Scientist: The target is serine/threonine-protein kinase B from Cyanophyceae, possibly just one domain of it: MDVNNFLQRYASGERDFDQVDLSRANLGGAILHKVNLSGANLRQANLNKAHLEDANLSNADLSTTYLTAANLEGANLQGANLHKADLDRANLRDANLTNANLSGANFRNATLPDGTVSD

The starting design is an 81-residue minibinder: SFAELFKGFSDESKTEIIKVIVMMTNAKVAGQDAKKLIPDLVKIVEKEGVDLSEEELEELADMSIDELSELYEELMDQIDN

Where do they meet?

Colleague: Binder helix 1 lies against target Leu7, Tyr10, Ala11 and the loop around Ile31, while helix 4 reaches target Gly29, His33, Lys49 and His51. All structures and outcomes here are computed predictions, with no measured affinities behind them.

Scientist: What happens in the first trial, K19E/V22A?

Colleague: The modelled interface improves. In helix 1, Lys19 has no steady partner, whereas Glu19 hydrogen-bonds to target His33. The smaller Ala22 keeps valine's contact with target Ile31 but gives up Tyr10, and the binder also lets go of target Asn4. The new hydrogen bond may outweigh those losses, though neither substitution is tested alone. This becomes the parent sequence.

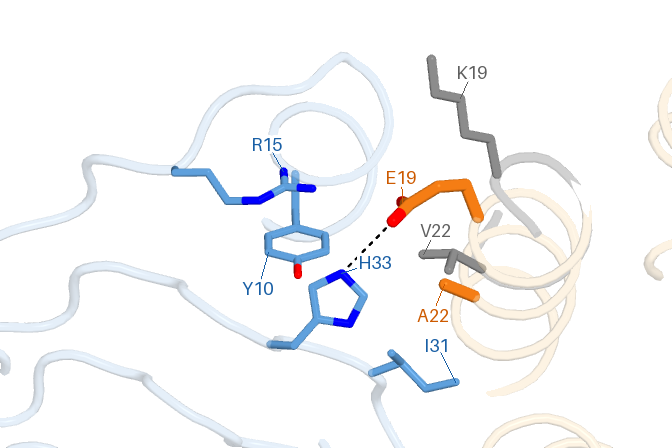
K19E/V22A near target Tyr10, Arg15, Ile31 and His33, with old side chains gray, new ones orange and target residues blue. The close-ups each come from a single predicted structure, whose polar contacts are dashed; the description keeps to bonds found in a majority of the models.

Scientist: And A22L/N26V?

Colleague: The interface deteriorates sharply, with no reliable docking predicted. Binder Asn26 normally rests against target Leu7 and Ile31 and hydrogen-bonds to the Ile31 backbone, which a valine side chain cannot do. Leucine may also crowd Ala22's spot beside target Ile31.

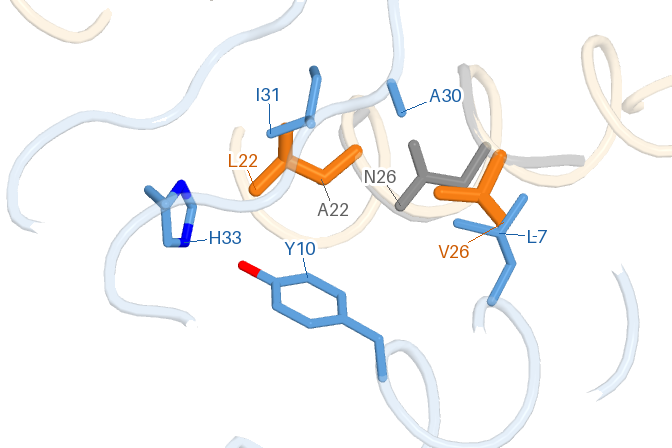
A22L/N26V overlaid on the parent's pose, near target Leu7, Tyr10 and Ile31.

Scientist: What about E19D/I65R/D66Q/Y72E?

Colleague: That is far less likely to bind, by the model, which cannot place it confidently. In helix 4, Ile65 touches target Gly29, Asp66 forms a salt bridge with target Lys49, and Tyr72 lies against target Ile31, His33 and His51. The substitutions remove a nonpolar contact, a charge and an aromatic ring while shortening Glu19, so the blame cannot be divided.

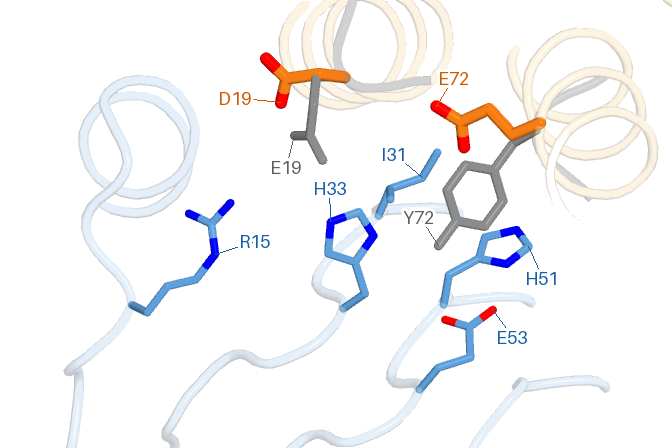
E19D and Y72E overlaid on the parent's pose, near target Arg15, Ile31, His33 and His51.

Scientist: How does L5P/D11K fare?

Colleague: It improves the modelled interface and becomes the parent sequence. Binder position 5 is in a loop and position 11 in helix 1. Neither touches the target steadily before or after, so contacts don't explain the gain.

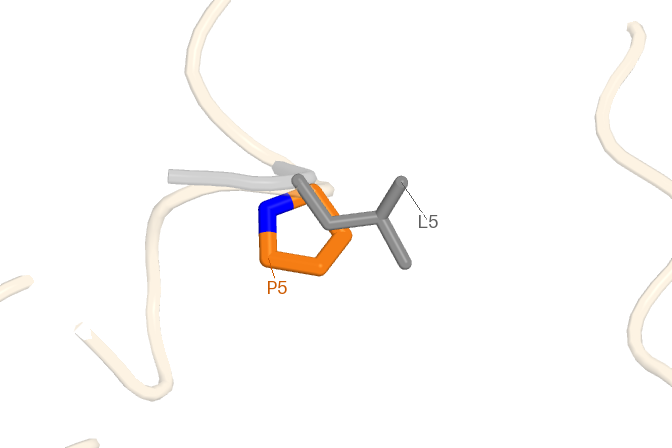
L5P, with no target residue close enough to draw.

Scientist: What does N26V/V29S do?

Colleague: The predicted interface deteriorates badly, leaving no dependable pose. Binder Asn26's hydrogen bond to the target backbone is again removed. Binder Val29 sits against target Leu7, Leu27 and Ala30, a nonpolar patch that small, polar serine probably covers poorly.

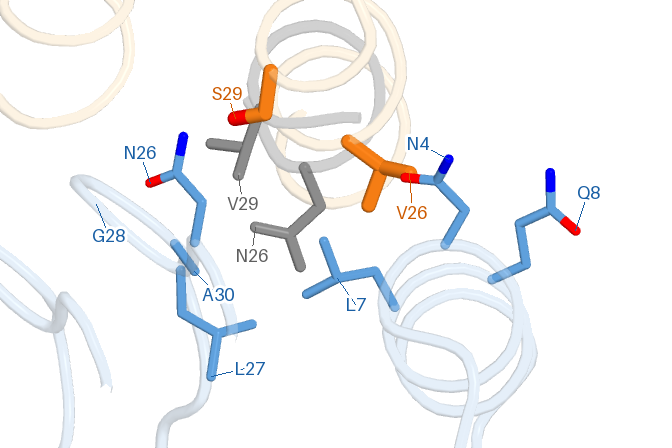
N26V/V29S near target Leu7, Leu27 and Ala30.

Scientist: Next is I17V/I21V.

Colleague: By the model, binding becomes much less likely. In helix 1, Ile17 has no steady target contact and Ile21 only grazes target Ile31. Neither valine holds a contact, and binder Tyr72 loses the hydrogen bond it makes to target Glu53 in the parent sequence. Trimming these side chains may loosen the packing that positions the helices.

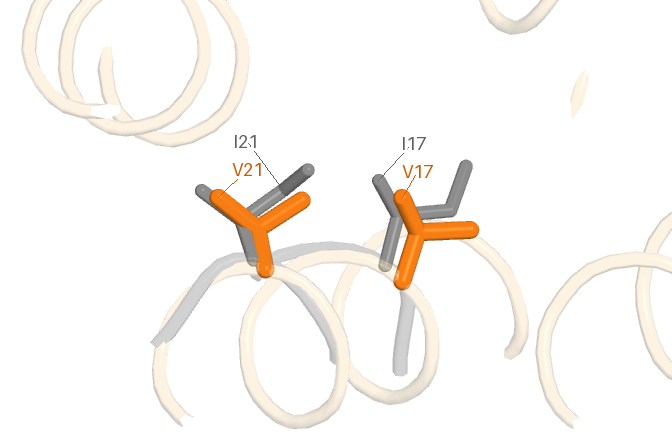
I17V/I21V, with no target residue within drawing range.

Scientist: And V42L/Q78E?

Colleague: The modelled interface is essentially unchanged, so the parent sequence stays. These positions, in binder helices 2 and 4, have no steady target contact in either form. Binder Asn26 picks up a contact with target Ala30, without evident benefit.

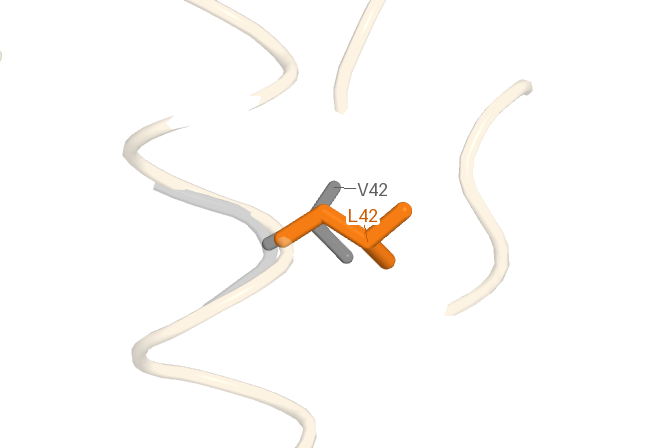
V42L, with no target residue near enough to show.

Scientist: What comes of N26S/I65F?

Colleague: A large deterioration, with no trustworthy predicted pose. Serine can hydrogen-bond, but may be too short to reach the target Ile31 backbone as binder Asn26 does. Phenylalanine may be too bulky where binder Ile65 meets target Gly29.

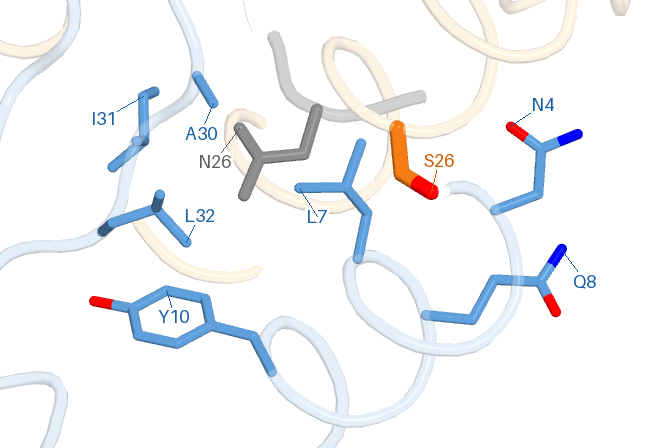
N26S near target Leu7, Ala30 and Ile31.

Scientist: How about E19Q/V29R?

Colleague: This variant is much less likely to bind, by the model, and its placement is uncertain. In the parent sequence, Glu19 forms a salt bridge with target Arg15 alongside its hydrogen bond to His33, and neutral glutamine cannot supply that charge. Arginine also puts a long, charged side chain at Val29's nonpolar contact site.

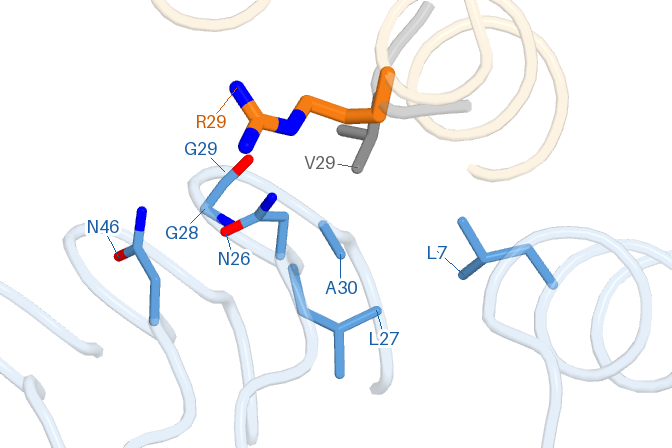
V29R overlaid on the parent's pose, near target Leu7, Leu27 and Ala30.

Scientist: And V29M/E73Q?

Colleague: The modelled interface deteriorates severely, and no convincing pose emerges. Methionine is nonpolar but longer than valine, so the fit against target Leu7, Leu27 and Ala30 may depend on shape too. Binder Glu73, which lies against target His51, loses its charge at the same time and could share the blame.

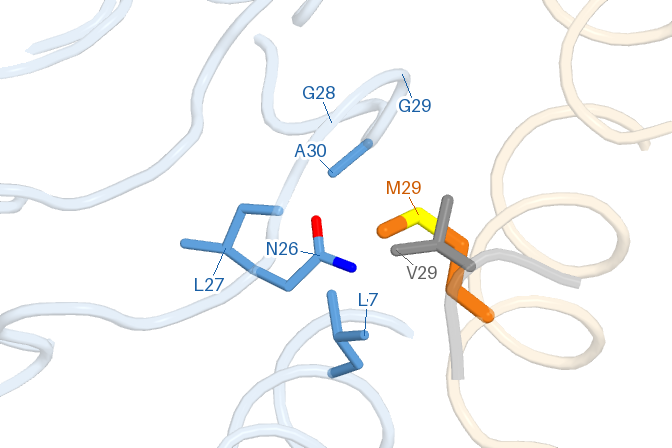
V29M near target Leu7, Leu27 and Ala30.

Scientist: What happens with D40F/V42L/L60I/D80N?

Colleague: It is more likely to bind, by the model, and is carried forward as the parent sequence. These positions in helices 2, 3 and 4 make no steady target contact before or after. Binder Asn26 gains a contact with target Ala30, but that also appears with V42L/Q78E, to no advantage. The contacts leave the gain unexplained.

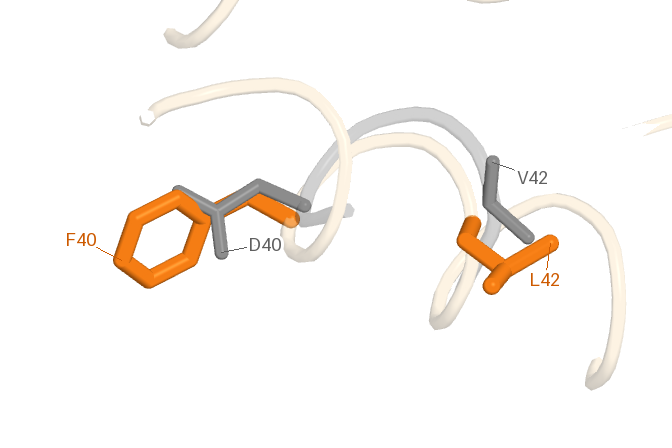
D40F and V42L, with no target residue close enough to draw.

Scientist: What does A30S/Y72N give?

Colleague: A steep deterioration, without a reliable predicted pose. Binder Ala30 only brushes target Asn4 and Leu7. Binder Tyr72, however, lies against target Ile31, His33, His51 and Glu53, hydrogen-bonding to His33 and Glu53. Asparagine lacks that reach and ring surface, making it the likelier cause.

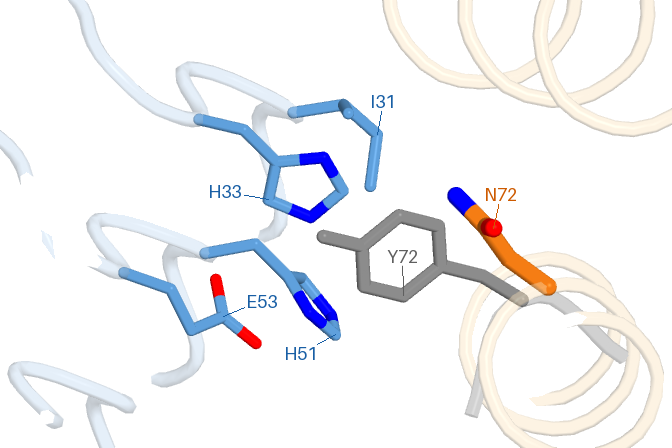
Y72N near target Ile31, His33, His51 and Glu53.

Scientist: Next comes E19Q/A22M/M23G/I65K.

Colleague: Predicted binding becomes far less likely, and the docking is unresolved. The binder loses Glu19's charge, gains bulk beside target Ile31, and drops the Met23 side chain that covers target Ala11. Glycine can also weaken a helix, and lysine brings a charge to target Gly29. Any of these could contribute.

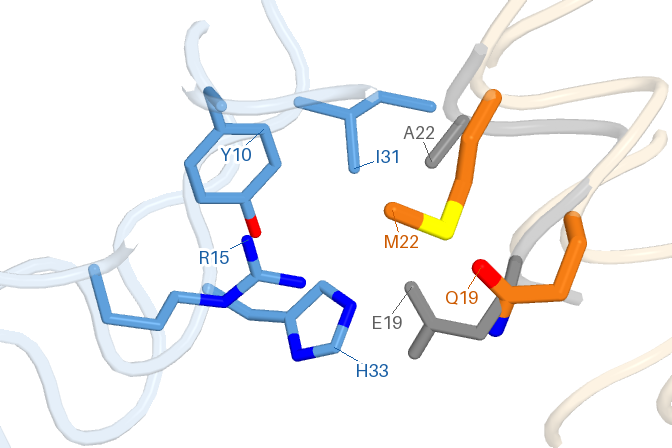
E19Q and A22M near target Tyr10, Arg15, Ile31 and His33.

Scientist: And S69T/Y72S?

Colleague: The modelled interface deteriorates greatly, with no settled pose. Binder Ser69 hydrogen-bonds to target His51, and threonine keeps the hydroxyl but adds a branch that may not fit. Serine at 72 removes the ring, again suggesting that a small polar residue cannot replace tyrosine.

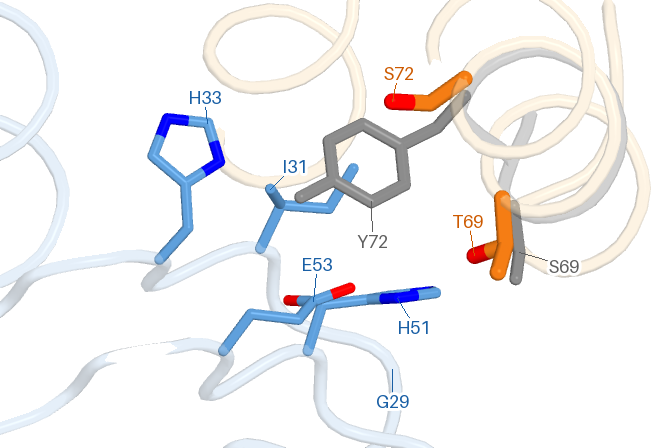
S69T/Y72S overlaid on the parent's pose, near target Ile31, His33, His51 and Glu53.

Scientist: How does E19K/F40Y turn out?

Colleague: It is far less likely to bind, by the model. Lys19 keeps neither of glutamate's partners, target Arg15 and His33, and may repel the arginine. Binder Met23 loses target Ala11, binder Asn26 loses target Ala30, and binder Tyr72 loses its hydrogen bond to target Glu53. Position 40 stays off the interface, so the charge reversal is the more plausible cause.

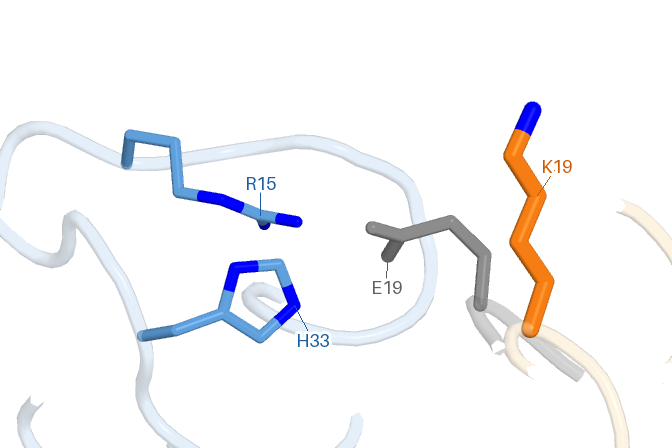
E19K near target Arg15 and His33.

Scientist: What about E19Y/A22P/T25L/D66G?

Colleague: The deterioration is large, and the model finds no credible pose. The acids that pair with target Arg15 and Lys49 are gone. Proline probably distorts helix 1 where Ala22 meets target Ile31, and leucine adds bulk where Thr25 touches that same residue.

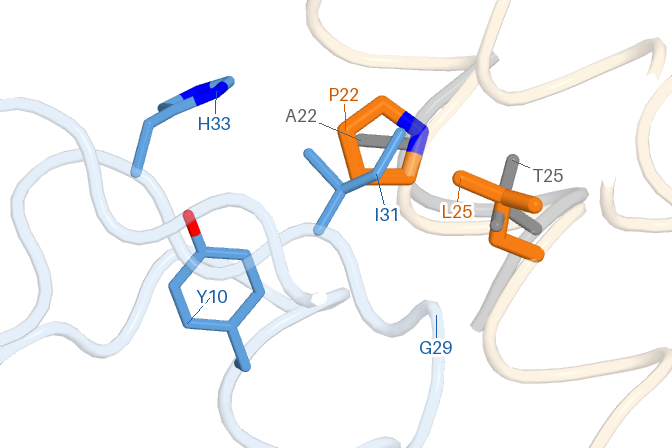
A22P and T25L overlaid on the parent's pose, near target Tyr10, Ile31 and His33.

Scientist: And I18N/E19D?

Colleague: Here the modelled interface deteriorates markedly. Asp19 keeps the charge but holds neither target Arg15 nor His33, perhaps because it is too short. Asn18 loses isoleucine's faint contact with target His33. Binder Ala30 gains target Asn4, but binder Met23, Asn26 and Tyr72 lose target Ala11, Ala30 and their packing on His33, respectively.

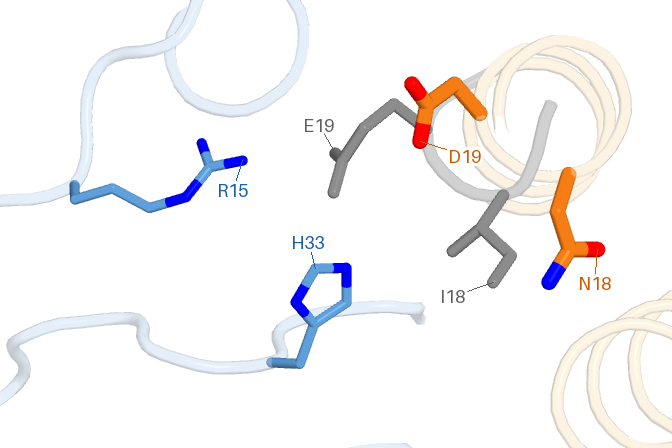
I18N/E19D near target Arg15 and His33.

Scientist: Which design is best overall?

Colleague: The one carrying L5P/D11K/K19E/V22A/D40F/V42L/L60I/D80N: SFAEPFKGFSKESKTEIIEVIAMMTNAKVAGQDAKKLIPFLLKIVEKEGVDLSEEELEEIADMSIDELSELYEELMDQINN

Its predicted interface is confident, and by the model it is far more likely to bind than the starting design.

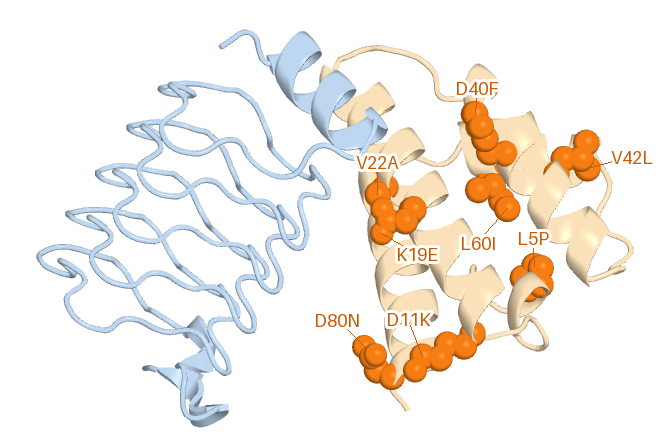
The final complex, with the target pale blue, the binder pale orange and side chains that differ from the start as orange spheres.

Scientist: So what does this target want from a binder?

Colleague: The predictions favor a close fit around target Ile31, with polar contacts alongside. On binder helix 1, that means glutamate at 19, with the charge and reach for target Arg15 and His33, and asparagine at 26 for the target Ile31 backbone. Small Ala22 and Thr25 sit against that isoleucine, Met23 covers target Ala11, and compact, nonpolar Val29 meets target Leu7, Leu27 and Ala30.

On helix 4, they favor tyrosine at 72, whose ring and hydroxyl engage the target's histidines and Glu53. Around it, binder Ile65 meets target Gly29, Asp66 pairs with target Lys49, and Ser69 and Glu73 contact target His51.

Substitutions always come in groups here, so single-position lessons are inferences. Still, the predictions argue against shortening, neutralizing or reversing the charge of binder Glu19, replacing Asn26 or Tyr72, putting bulk or proline at 22, placing long or polar side chains at 29, and trimming Ile17 and Ile21 together.